Engineer: The target is a DUF2007 domain-containing protein from Prolixibacteraceae: MNKSDELVLVFTGTEVEIKYFRAELEASGIAAIVKDGFAQGLKAGFVSDTASAIDLFVLAADAGKAQEIINDLKNTE

The starting binder is a nanobody, numbered sequentially along its chain: EVQLVESGGGLVQAGESLRLSCAASGSLSHLLMMGWYRQPPGKQREGVAAILFDGSLEYAESVKGRFAISKANAKNTVYLQMNSLRPEDTAVYYCKVELVRGDYWGQGTQVTVSS

Where do they meet?

Analyst: At the target's helical residues Val16, Glu17, Lys19, Tyr20, Phe21, Leu73 and Lys74, and loop residues Gly45, Phe46, Val47, Thr76 and Glu77. The structures are modeled, so every binding effect is a prediction too. Each design is compared with the best so far, the reference.

Engineer: Start with the binder's F53N, in CDR2. Is predicted binding stronger or weaker?

Analyst: Weaker. Phe53 lies against the target's Lys19 and Tyr20, while the asparagine variant has no reliable pose. A small amide probably cannot replace the ring's nonpolar surface.

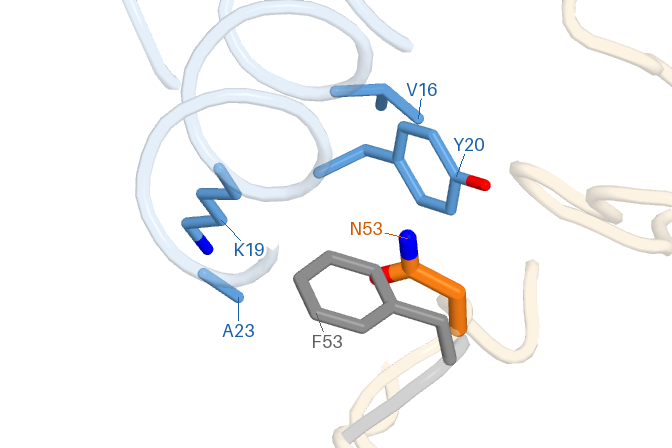
F53N near the target's Val16, Lys19, Tyr20 and Ala23, with the old side chain gray, the new one orange and target residues blue. The close-ups each come from a single predicted structure, whose polar contacts are dashed; the text goes by what most predictions agree on, which may be fewer bonds.

Engineer: Which direction does predicted binding move with L32F, in CDR1?

Analyst: Downward. Leu32 nestles against the target's Val16, Glu17 and Tyr20. With phenylalanine the binder's placement is uncertain; the ring may be too bulky.

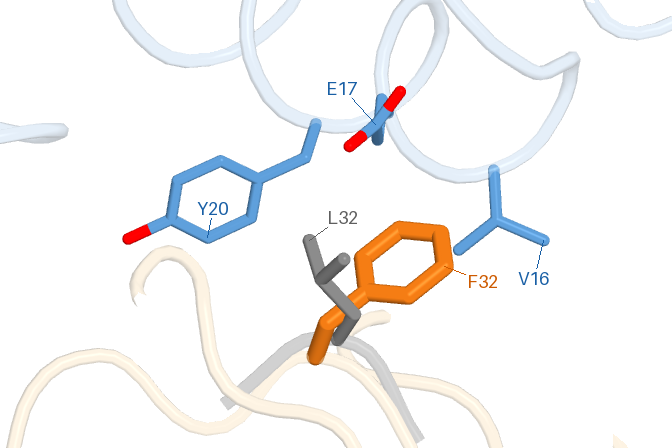
L32F laid onto the earlier pose, beside the target's Val16, Glu17 and Tyr20.

Engineer: Would L52D, in CDR2, strengthen the modeled grip?

Analyst: Yes. Leu52 only grazes the target's Lys19, whereas aspartate forms a salt bridge with it and touches Val16. The charge pairing likely explains the gain, and this design becomes the reference.

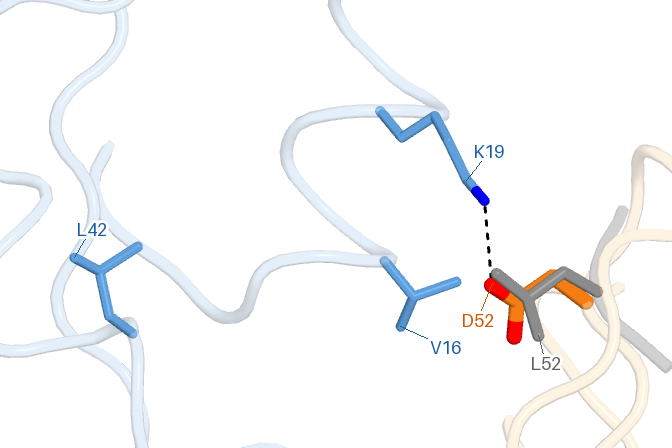
L52D with the target's Val16, Lys19 and Leu42.

Engineer: Does L32N strengthen the predicted hold?

Analyst: No, it gets far weaker. Leucine's fit against the target's Val16, Glu17 and Tyr20 gives way to no dependable pose. Asparagine is similar in size but polar, so the spot seems to need hydrophobicity as well as shape.

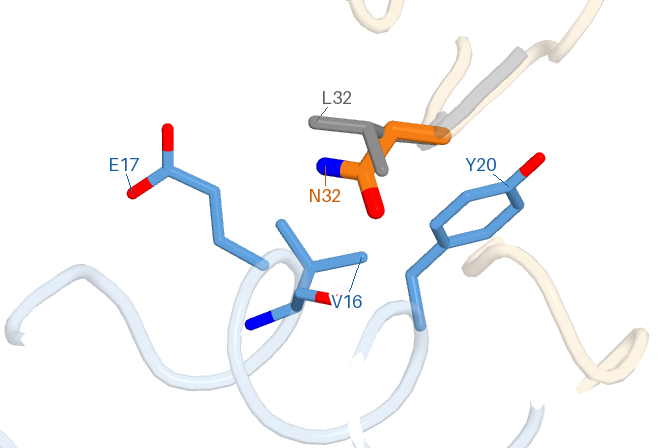
L32N laid onto the earlier pose, near the target's Val16, Glu17 and Tyr20.

Engineer: Is S56F, in CDR2, predicted to bind more strongly or more weakly?

Analyst: Neither; about equal. Serine and phenylalanine both just brush the target's Lys19, so the ring apparently finds little to cover.

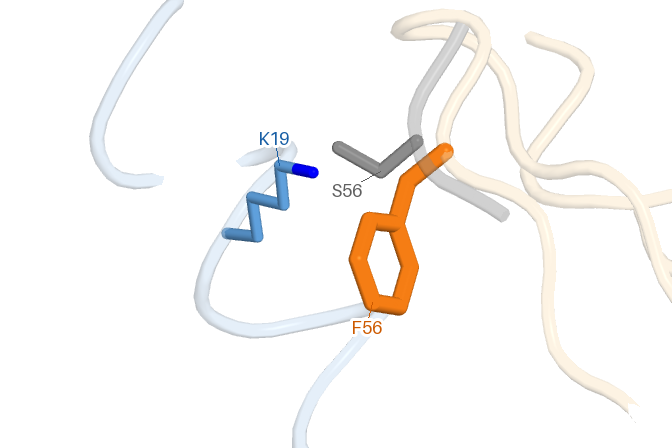
S56F beside the target's Lys19.

Engineer: Which way does computed binding go with V100D, in CDR3?

Analyst: Sharply downward. Val100 sits among the target's Tyr20, Phe21, Leu73 and Lys74, and the aspartate variant cannot be placed with confidence. Burying a charge in that largely nonpolar patch is probably costly.

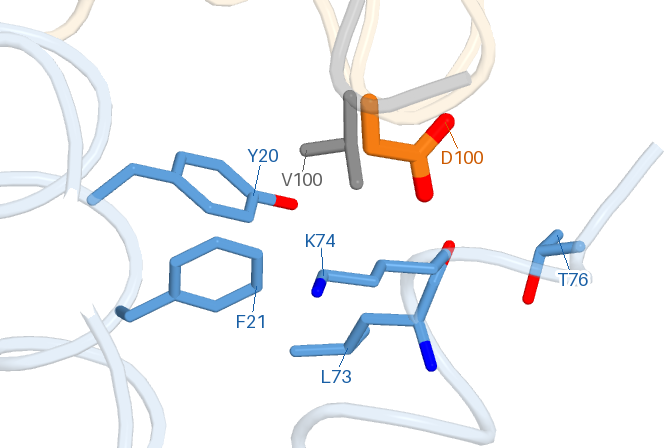
V100D laid onto the earlier pose, among the target's Tyr20, Phe21, Leu73, Lys74 and Thr76.

Engineer: Would Y59L, in CDR2, be expected to tighten the grip?

Analyst: No, it stays roughly where it is. Either side chain only skims the target's Phe46. The binder's framework Tyr37 loses its contact with Phe46, at no evident cost.

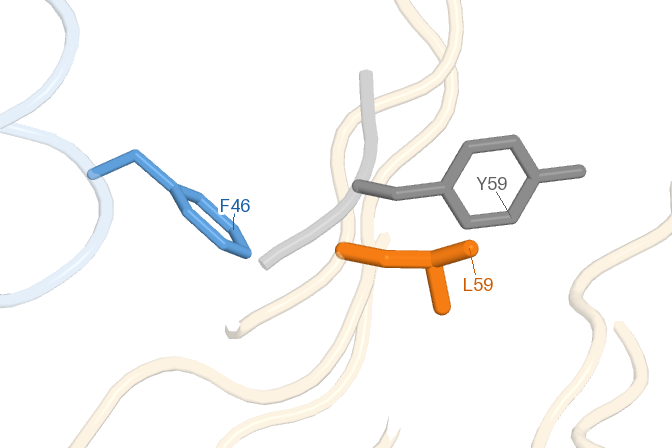
Y59L near the target's Phe46.

Engineer: Does G55D, also in CDR2, strengthen the modeled hold?

Analyst: No, it is about unchanged. Neither glycine nor aspartate keeps a contact with the target, so the added charge seems to lack a partner.

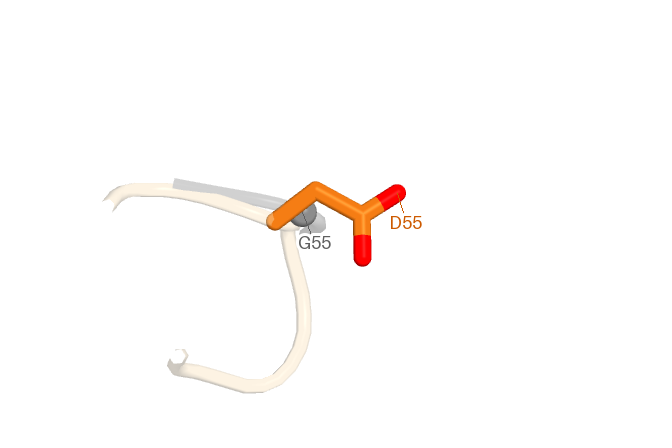
G55D, with no target residue close enough to draw.

Engineer: Stronger or weaker for V100T, as predicted?

Analyst: About equal. Threonine keeps valine's contacts with the target's Tyr20 and Phe21, and trades those with Leu73 and Lys74 for a hydrogen bond to Leu73's backbone. Elsewhere, the binder's Glu58 reaches the target's Leu42, and the binder's Ser29 loses a hydrogen bond to the backbone of the target's Glu77. Unlike aspartate, threonine is uncharged and shaped like valine, which may be why it fits.

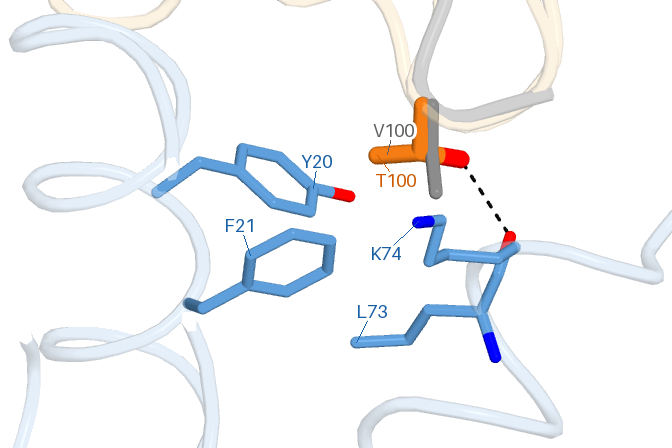
V100T among the target's Tyr20, Phe21, Leu73 and Lys74.

Engineer: Where does predicted binding move with L32S, F53E, D54E and E58H together?

Analyst: Far downward, with no trustworthy pose. In the reference, Leu32 and Phe53 cover the target's Val16 and Tyr20, Asp54 pairs with its Lys19, and Glu58 rests against its Phe46. Losing both hydrophobic side chains is a plausible cause, but no single mutation can be blamed.

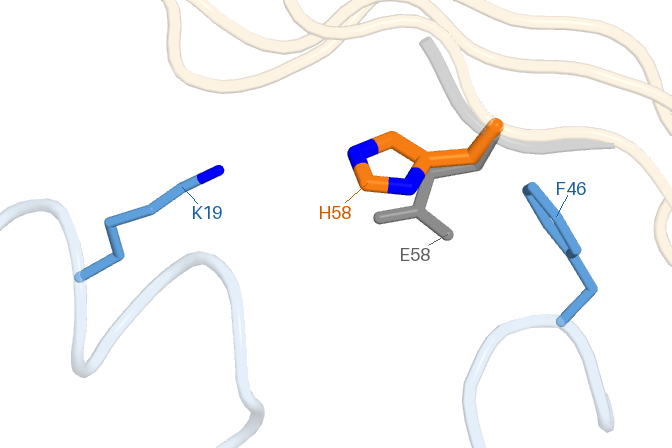
E58H laid onto the earlier pose, with the target's Lys19 and Phe46.

Engineer: Would D54T alone, in CDR2, strengthen the computed grip?

Analyst: No, it stays about level. Aspartate's salt bridge to the target's Lys19 becomes a hydrogen bond, and the side chains still touch. That may suffice while the binder's Asp52 supplies negative charge nearby.

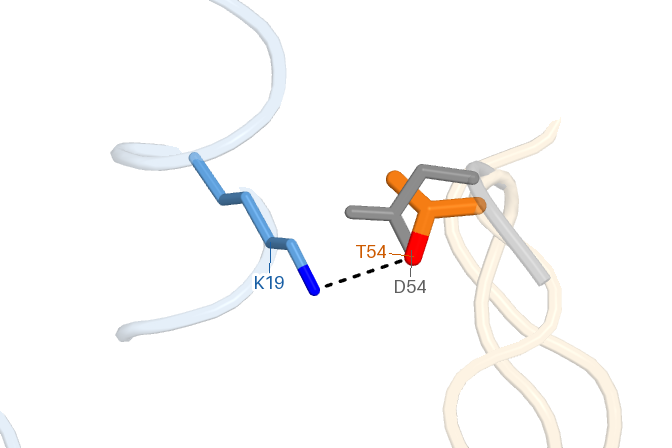
D54T beside the target's Lys19.

Engineer: Does M33R, in CDR1, strengthen the predicted hold?

Analyst: Yes, it does. Methionine has no lasting target contact, but arginine lies against the target's Val16 and Phe46. The benefit seems to come from its long side chain bridging helix and loop. This is the new reference, carrying L52D and M33R.

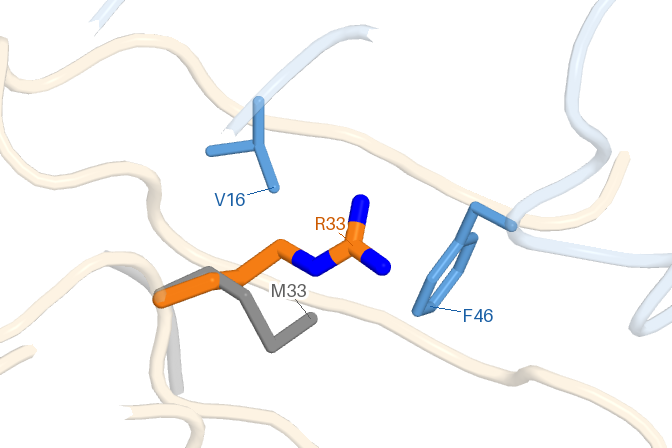
M33R with the target's Val16 and Phe46.

Engineer: Is modeled binding stronger or weaker with H30T, in CDR1?

Analyst: Far weaker. His30 hydrogen-bonds to the target's Tyr20 and Thr76 and also leans on Leu73. Threonine, probably too short, keeps only a contact with Tyr20. The binder's Asp54 and Val100 also lose packing against the target's Lys19 and Leu73, respectively. New salt bridges, from the binder's Arg33 to the target's Glu15 and from its Arg45 and Lys96 to the target's Asp49, do not compensate.

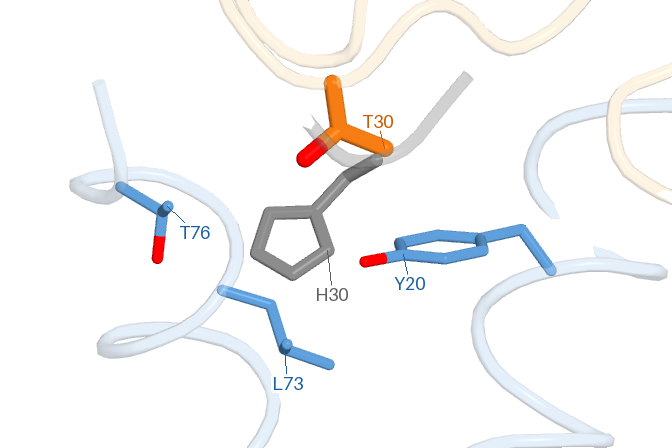
H30T near the target's Tyr20, Leu73 and Thr76.

Engineer: Which direction does predicted binding take with L57T, in CDR2?

Analyst: It stays flat. Neither residue engages the target steadily. A backbone hydrogen bond between the binder's Gly47 and the target's Val47 disappears without apparent penalty.

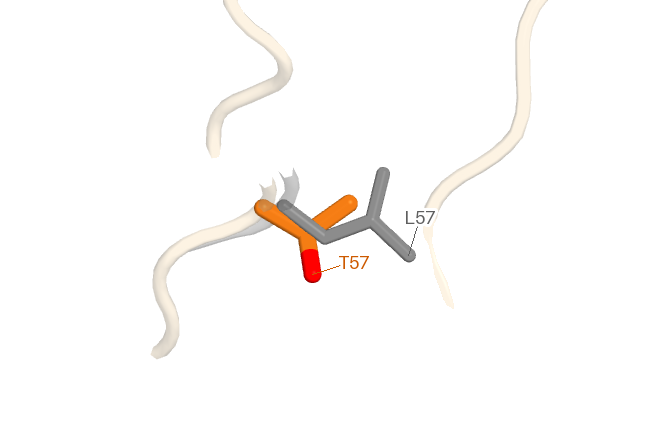
L57T, with no target residue within drawing range.

Engineer: Would H30F, L31D, S56T and Y59F together strengthen the expected grip?

Analyst: No, they weaken it greatly and leave the pose unresolved. In the reference, Leu31, Ser56 and Tyr59 make only glancing contact with the target's Tyr20, Lys19 and Val47, respectively. Phenylalanine cannot make His30's side-chain hydrogen bonds, which makes H30F a suspect, though its effect is not isolated.

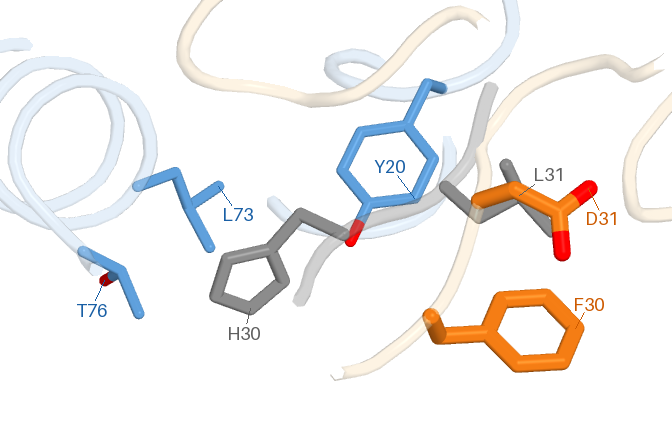
H30F and L31D laid onto the earlier pose, near the target's Tyr20, Leu73 and Thr76.

Engineer: Does Y59H strengthen the computed hold?

Analyst: No, it remains much the same. Tyrosine's faint touch on the target's Val47 is gone with histidine. As with leucine, the position appears too peripheral to matter much.

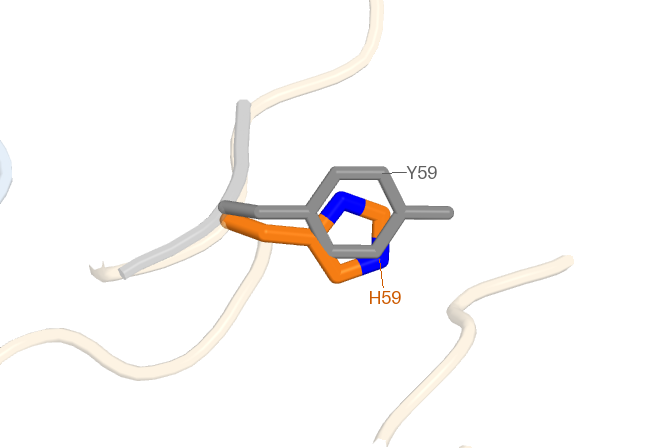
Y59H, with no target residue near enough to show.

Engineer: Take S29K in CDR1 with G55D, S56D and L57T. Stronger or weaker in the prediction?

Analyst: Stronger, and all are carried into the reference. Asp56 forms a salt bridge with the target's Lys19, which serine hardly reaches. Lys29 rests against the target's Thr76, replacing serine's hydrogen bond to the Glu77 backbone. Positions 55 and 57 still make no steady contact. The binder's Asp52 and Phe53 lose touch with the target's Val16, and its Gly47 loses the backbone bond to the target's Val47. Since G55D and L57T are each neutral alone, S29K or S56D may be responsible, but neither is tried separately.

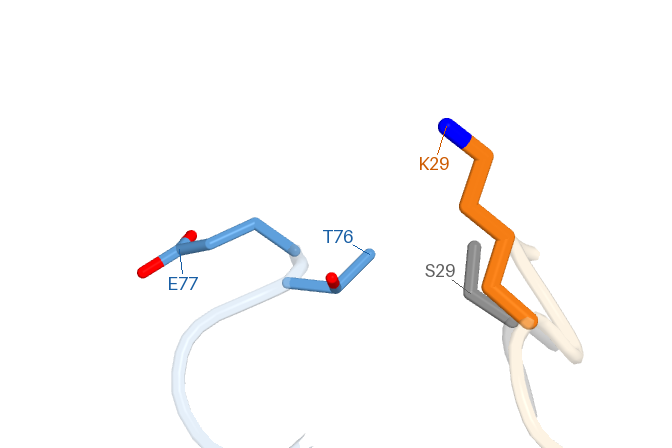
S29K with the target's Thr76 and Glu77.

Engineer: Which way does predicted binding move with R33M?

Analyst: Downward. Arginine's contacts with the target's Val16 and Phe46 vanish, and methionine makes no steady ones. The binder's Asp52 and Glu58 gain contact with the target's Leu42, and Glu58 with its Lys43 too, without making up the loss. The reversal supports a real role for Arg33 in the model, and it stays.

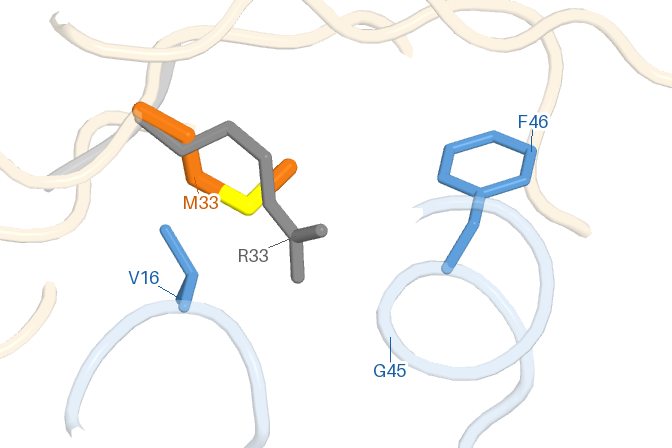
R33M near the target's Val16, Gly45 and Phe46.

Engineer: Which design is best overall?

Analyst: The one with S29K, M33R, L52D, G55D, S56D and L57T. Its predicted binding is far stronger than the starting design's, though the modeled interface is only moderately confident.

Its sequence is: EVQLVESGGGLVQAGESLRLSCAASGSLKHLLRMGWYRQPPGKQREGVAAIDFDDDTEYAESVKGRFAISKANAKNTVYLQMNSLRPEDTAVYYCKVELVRGDYWGQGTQVTVSS

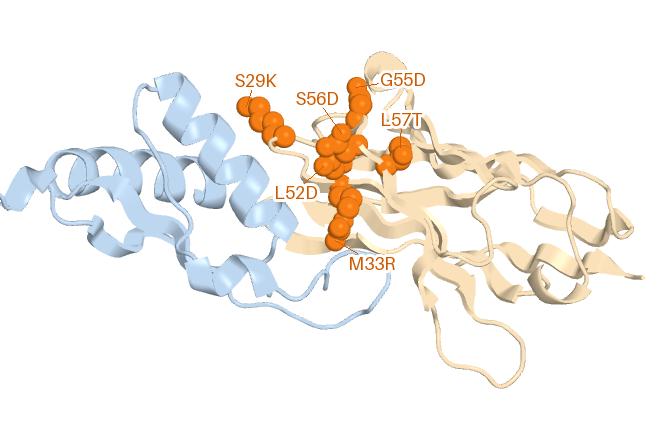
The final complex, with the target pale blue, the binder pale orange and the side chains that differ from the start as orange spheres.

Engineer: So what does this target want from a binder?

Analyst: The predictions favor close cover around the target's Tyr20. On the binder, that means a hydrogen-bonding histidine at 30, a medium-sized hydrophobic leucine at 32, an aromatic ring at 53, and a small, uncharged, branched residue at 100, either valine or threonine. They favor arginine at 33, spanning the target's Val16 and Phe46, with the binder's Tyr37, Ala50 and Glu58 also meeting Phe46.

They also favor acidic residues facing the target's Lys19, most clearly aspartate at binder position 52. Position 54 accepts threonine too, while Asp56 and Lys29 have support only in combination. Positions 55, 57 and 59 seem tolerant.

They count against threonine at 30, a bulky or polar residue at 32, methionine at 33, a small polar residue at 53 and negative charge at 100. Extra salt bridges elsewhere are not predicted to make up for losing His30.